# A nanobody against an HxlR-type helix-turn-helix protein

The surface we are looking at spans helices, neighbouring strands and a proline-rich loop, with greasy side chains among charged ones. It belongs to an HTH hxlR-type domain-containing protein from Bacillota, and our binder is a nanobody. Nobody measured binding here: every structure and outcome comes from prediction.

The target: MIEYKNKKYVCLLDLGFETIRGKWKSIIICHLYKGPKRFLELQRVTSGVSQKVLTEKLKELEEEEIVERIVYAEVPPRVEYKLSEKGRELGKAMKLIEEWSVKYYGNK

The starting nanobody: QVQLVETGGGLVQPGGSLRLSCTASGFTFSYFLPTWYRQAPGKQRELVAVIDGRDGSTNYTDSVRGRFTISRDNTKNMVYLQMNSLKPEDTAVYYCNVEDIDSWGQGTQVTVSS

Numbering runs sequentially along each chain, without an antibody scheme. Every edit is to the binder, and each round builds on the running best, initially the starting design.

## Round 1: R54Q and D100M

In CDR2, the binder's Arg54 forms a salt bridge with target Glu62, close to the positive Lys59 and Arg69. In CDR3, Asp100 pairs with target Arg38 and touches Leu40.

Computed binding goes down. No reliable pose emerges, perhaps because neither neutral replacement can form a salt bridge. We keep the starting design.

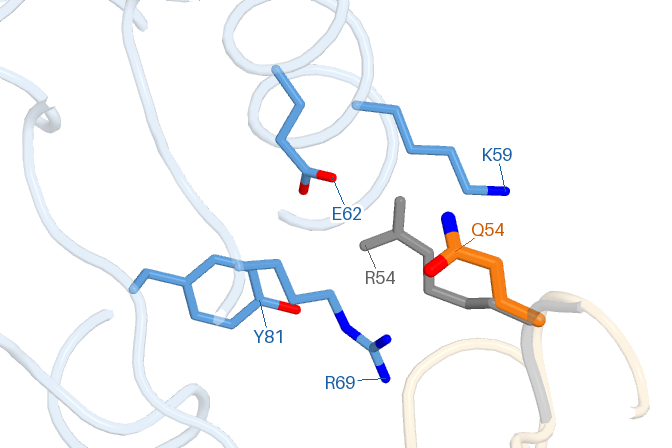
R54Q overlaid near Lys59, Glu62 and Arg69, with the old side chain gray, the new one orange and target residues blue. Only one of the repeated predictions is pictured each time, with dashes for its possible hydrogen bonds; the text follows the consensus of the predictions, so the two can differ.

## Round 2: D52E and R54G

The binder's Asp52 pairs with target Arg69, beside Arg54's bridge to Glu62.

This variant is expected to be a much weaker binder, and its placement is uncertain. Lengthening the acid while removing arginine's side chain may disrupt both charge pairs. We discard it.

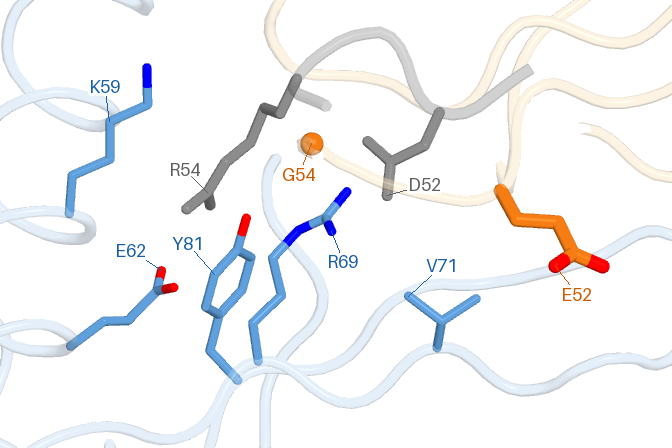
R54G and D52E overlaid near target Glu62 and Arg69.

## Round 3: R54K and D100M

Again we edit the binder residues that pair with target Glu62 and Arg38.

Computed binding is essentially unchanged, so the starting design stays. Lys54 keeps the Glu62 bridge, and Met100 lies against target Phe39 and Gln51. Only position 54 differs from round 1, which suggests that positive charge matters there.

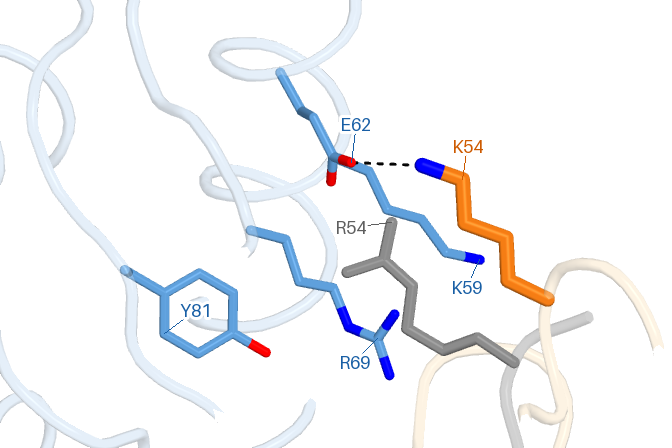
R54K beside target Lys59, Glu62 and Arg69.

## Round 4: G26S and F27A

In CDR1, the binder's Gly26 and Phe27 only graze target Gln51.

The pair is predicted to boost binding and becomes the running best. Neither new residue holds a lasting contact, and Asp100 loses its bridge to target Arg38. However, the binder's Tyr31 now reaches target Lys59, Glu62 and Arg69, so the benefit may come indirectly from a resettled loop.

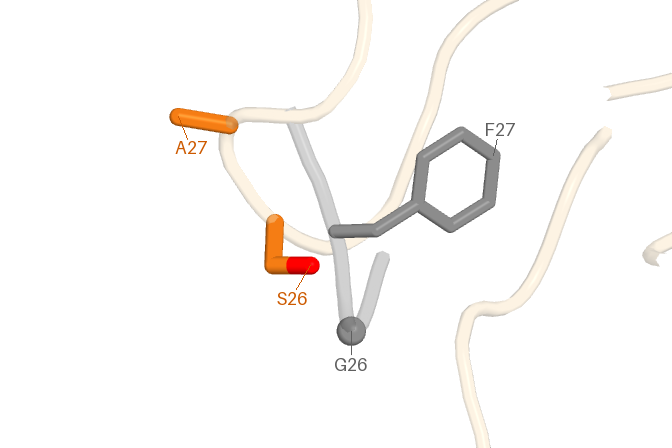
G26S and F27A overlaid, with no target residue close enough to draw.

## Round 5: Y31V, E99I and D100I

The binder's Tyr31 lies among target Thr55, Lys59, Glu62, Arg69 and Tyr81, hydrogen bonding to Glu62 and Tyr81. Glu99 touches target Pro77, while Asp100 makes only glancing contacts.

Computed binding drops sharply, with no dependable pose. Valine lacks tyrosine's reach and hydroxyl, a plausible cause, though the other edits may contribute. None is kept.

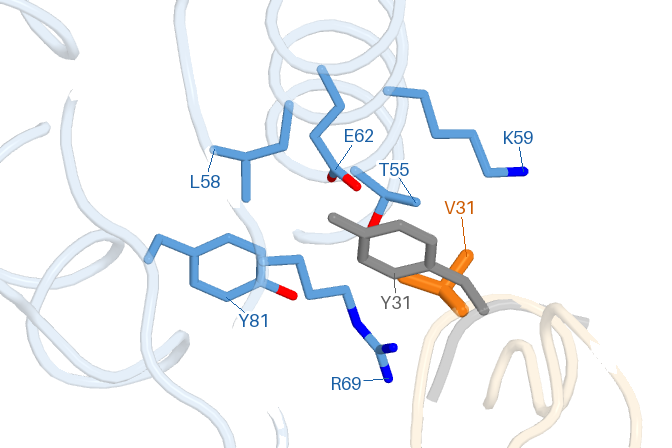
Y31V overlaid near target Thr55, Glu62 and Tyr81.

## Round 6: T28I, F32L and E99I

The binder's Thr28 brushes target Gln51, Phe32 rests on Phe39 and Gln51, and Glu99 meets Pro77.

We get a design expected to be a stronger binder, and carry all three edits forward. Ile28 and Leu32 both reach target Thr55, Leu32 retains Phe39, and Ile99 stays on Pro77. Aliphatic side chains plausibly suit these nonpolar surfaces, but we cannot divide the credit.

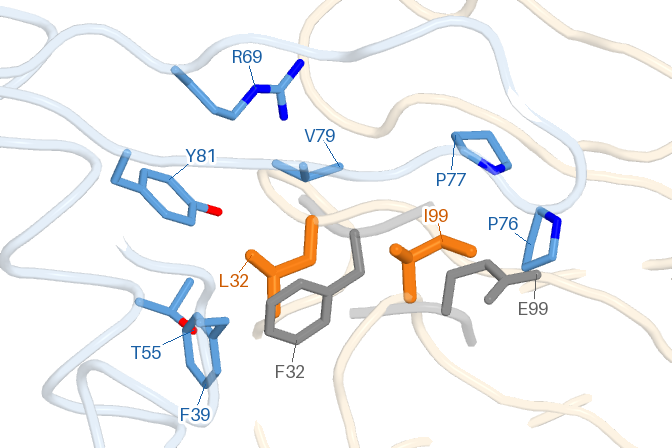
F32L and E99I near target Phe39, Thr55 and Pro77.

## Round 7: I28V and Y31L

The binder's Ile28 touches target Thr55. Tyr31 spans Thr55, Leu58, Lys59, Glu62, Arg69 and Tyr81.

These edits are predicted to diminish binding greatly, and we drop them. Val28 hardly reaches Thr55. Leu31 keeps Thr55, Leu58 and a backbone hydrogen bond to Arg69, but loses the rest, including the hydrogen bond to Glu62. Hydrophobicity alone seems insufficient here.

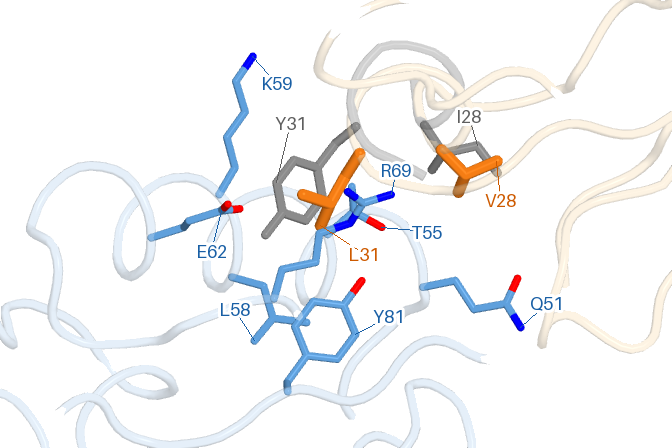
Y31L and I28V near target Thr55, Leu58 and Glu62.

## Round 8: D52Y and I99M

The binder's Asp52 bridges to target Arg69, and Ile99 sits on Pro77.

Computed binding falls steeply, so the running best stands. Met99 still touches Pro77, while Tyr52 trades the salt bridge for packing against target Val71 and Ala73. That is probably a poor exchange, especially as neighbouring Arg54 also loses packing.

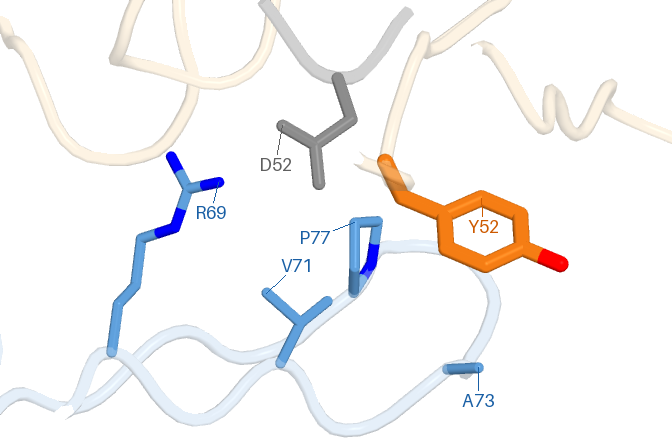
D52Y near target Arg69, Val71 and Ala73.

## Round 9: Y31F, L33Y and I99K

Besides Tyr31, with its hydrogen bond to target Glu62, we edit Leu33, which touches target Pro77 and Val79, and Ile99, also on Pro77.

A much weaker binder is expected, and we set it aside. The pose is unreliable, leaving the missing hydroxyl, added bulk and new charge all as suspects.

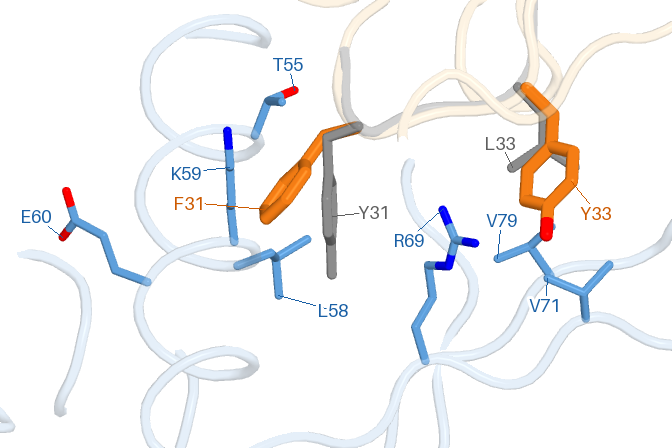
Y31F and L33Y overlaid near target Lys59, Arg69 and Val79.

## Round 10: L33W and I99F

The binder's Leu33 and Ile99 share target Pro77, with Leu33 also against Val79.

The combination is predicted to diminish binding severely and is dropped. No trustworthy pose results; two large rings may simply crowd this patch.

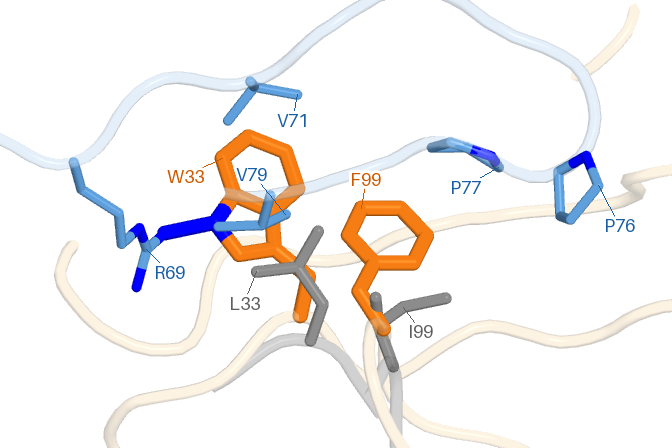
L33W and I99F near target Pro77 and Val79.

## Round 11: S26D, L32H and D100T

The binder's Ser26 now touches target Lys52, Leu32 contacts Phe39 and Thr55, and Asp100 is again paired with Arg38.

Down goes computed binding, and we keep the running best. Asp26 touches Lys52 without forming a salt bridge, His32 adds a hydrogen bond to Thr55, and Thr100 leaves Arg38 for Val79. The new bond may not repay the lost charge pair and greater polarity beside Phe39.

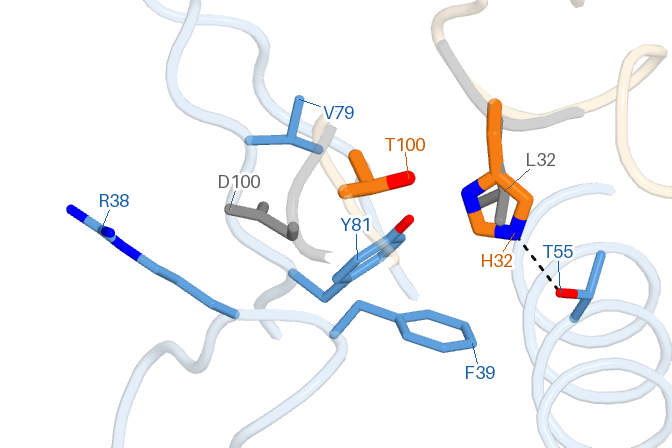
L32H and D100T near target Arg38, Phe39 and Thr55.

## Round 12: S26Q and I101L

The binder's Ser26 rests against target Lys52, and Ile101 against Phe39 and Gln51.

Computed binding goes up, giving us a new running best. Gln26 hydrogen bonds to the target backbone at Gln51 and Lys52, while Leu101 adds Leu40 to its contacts. The longer polar side chain and the shifted branch point could both help.

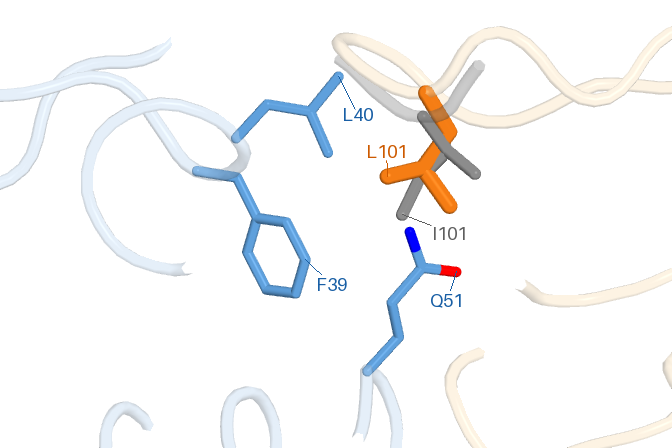
I101L beside target Phe39, Leu40 and Gln51.

## Round 13: V50D and D100W

The binder's Val50 touches target Pro77, and Asp100 pairs with Arg38.

We see a large fall in computed binding and no convincing pose. Placing a charge against proline while removing a salt bridge could explain it. Neither edit stays.

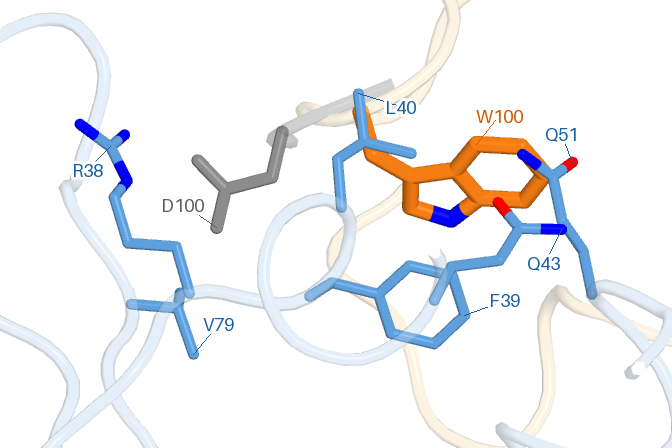
D100W overlaid near target Arg38, Phe39 and Leu40.

## Round 14: I28V and L33Q

The binder's Ile28 now lies against target Gln51, and Leu33 against Val71 and Val79.

This design is expected to be a weaker binder and is not retained. Val28 keeps Gln51, but Gln33 holds only Val79. A polar amide probably suits those valines less well than leucine does.

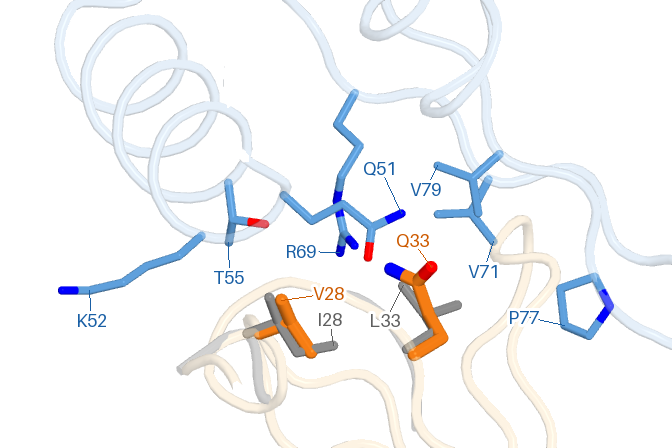
L33Q and I28V near target Gln51, Val71 and Val79.

## Round 15: D52E and I99V

We return to the binder's Asp52, paired with target Arg69, and Ile99, on Pro77.

Two conservative edits are predicted to diminish binding greatly, so both go. Glu52 keeps the bridge, and Val99 touches Pro77 and Arg78. The binder's Gln26 loses its hydrogen bond to target Gln51, but the contacts do not really explain so large a drop.

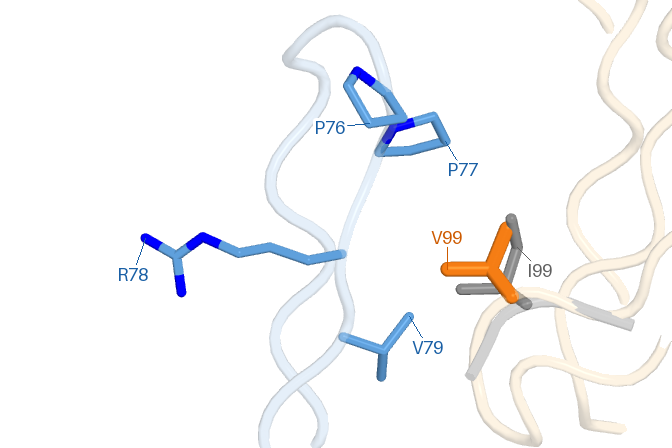
I99V near target Pro77 and Arg78.

## Round 16: Q26G, F29L and D100N

The binder's Gln26 bonds to the target backbone, Phe29 has no persistent target contact, and Asp100 bridges to Arg38.

Computed binding plunges, and the running best holds. With the pose uncertain, we can only suspect the lost polar links or a change in CDR1's shape.

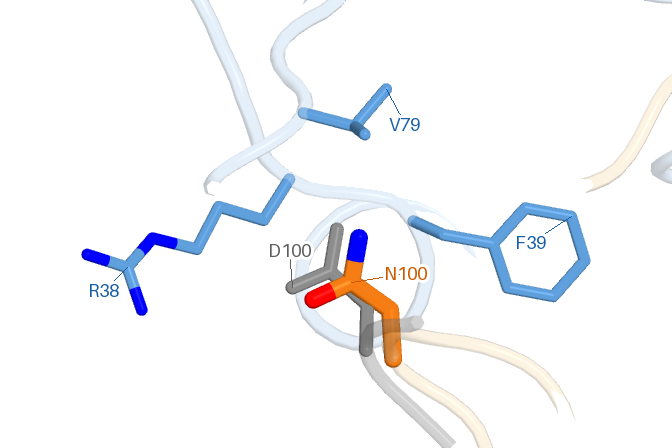
D100N near target Arg38, Phe39 and Val79.

## Round 17: Q26G and I99D

The binder's Gln26 holds the backbone of target Gln51 and Lys52, while Ile99 covers Pro77.

The result is expected to be a far weaker binder, and we discard it. The nanobody shifts: Asp99 moves to target Arg38 and Leu40, Gly26 bonds to Gln51 through its own backbone, and Tyr31 loses its packing on Glu62. The new polar contacts apparently cannot replace the earlier fit.

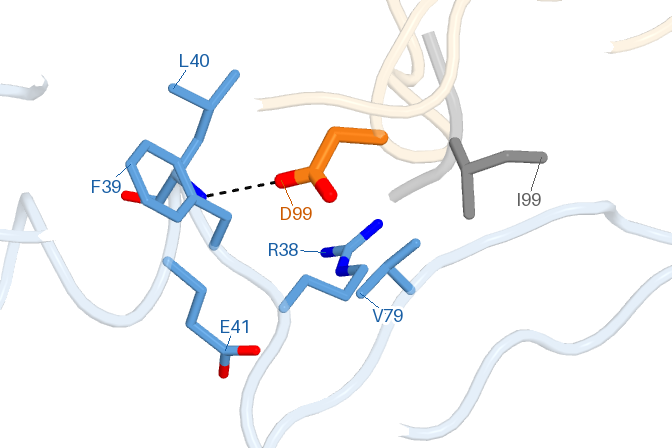
I99D overlaid near target Arg38, Phe39 and Leu40.

## What this target wants

The overall best comes from round 12 and carries G26Q, F27A, T28I, F32L, E99I and I101L. It has a confidently modelled interface and is expected to be a much stronger binder than the start.

Its sequence: QVQLVETGGGLVQPGGSLRLSCTASQAIFSYLLPTWYRQAPGKQRELVAVIDGRDGSTNYTDSVRGRFTISRDNTKNMVYLQMNSLKPEDTAVYYCNVIDLDSWGQGTQVTVSS

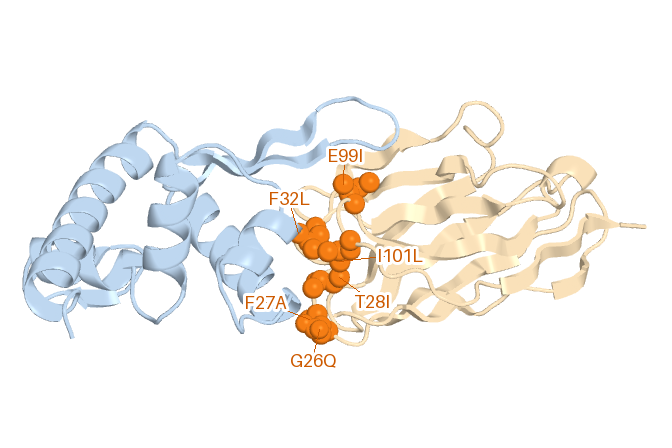
The final complex, with the target pale blue, the binder pale orange and side chains that differ from the start as orange spheres.

Most edits came in groups, so individual preferences remain inferences. The predictions favor tyrosine at binder position 31, packing between target helix and strands and hydrogen bonding to Glu62. They favor aspartate at 52 for target Arg69, and a positive side chain at 54 for Glu62. Asp100 complements target Arg38, although that bridge appears less essential.

Around these, the predictions favor medium aliphatic side chains: binder Leu32 and Leu101 on target Phe39, Leu33 on Val71 and Val79, and Val50 and Ile99 on Pro77. At target Gln51 and Lys52, they favor binder Gln26 bonding to the backbone, with Ile28 alongside.

They argue against replacing the binder's Tyr31 or Asp52, even conservatively, against neutralizing position 54, and against putting large rings or polar groups at 33, 50 or 99, where the binder meets the target's valines and proline loop.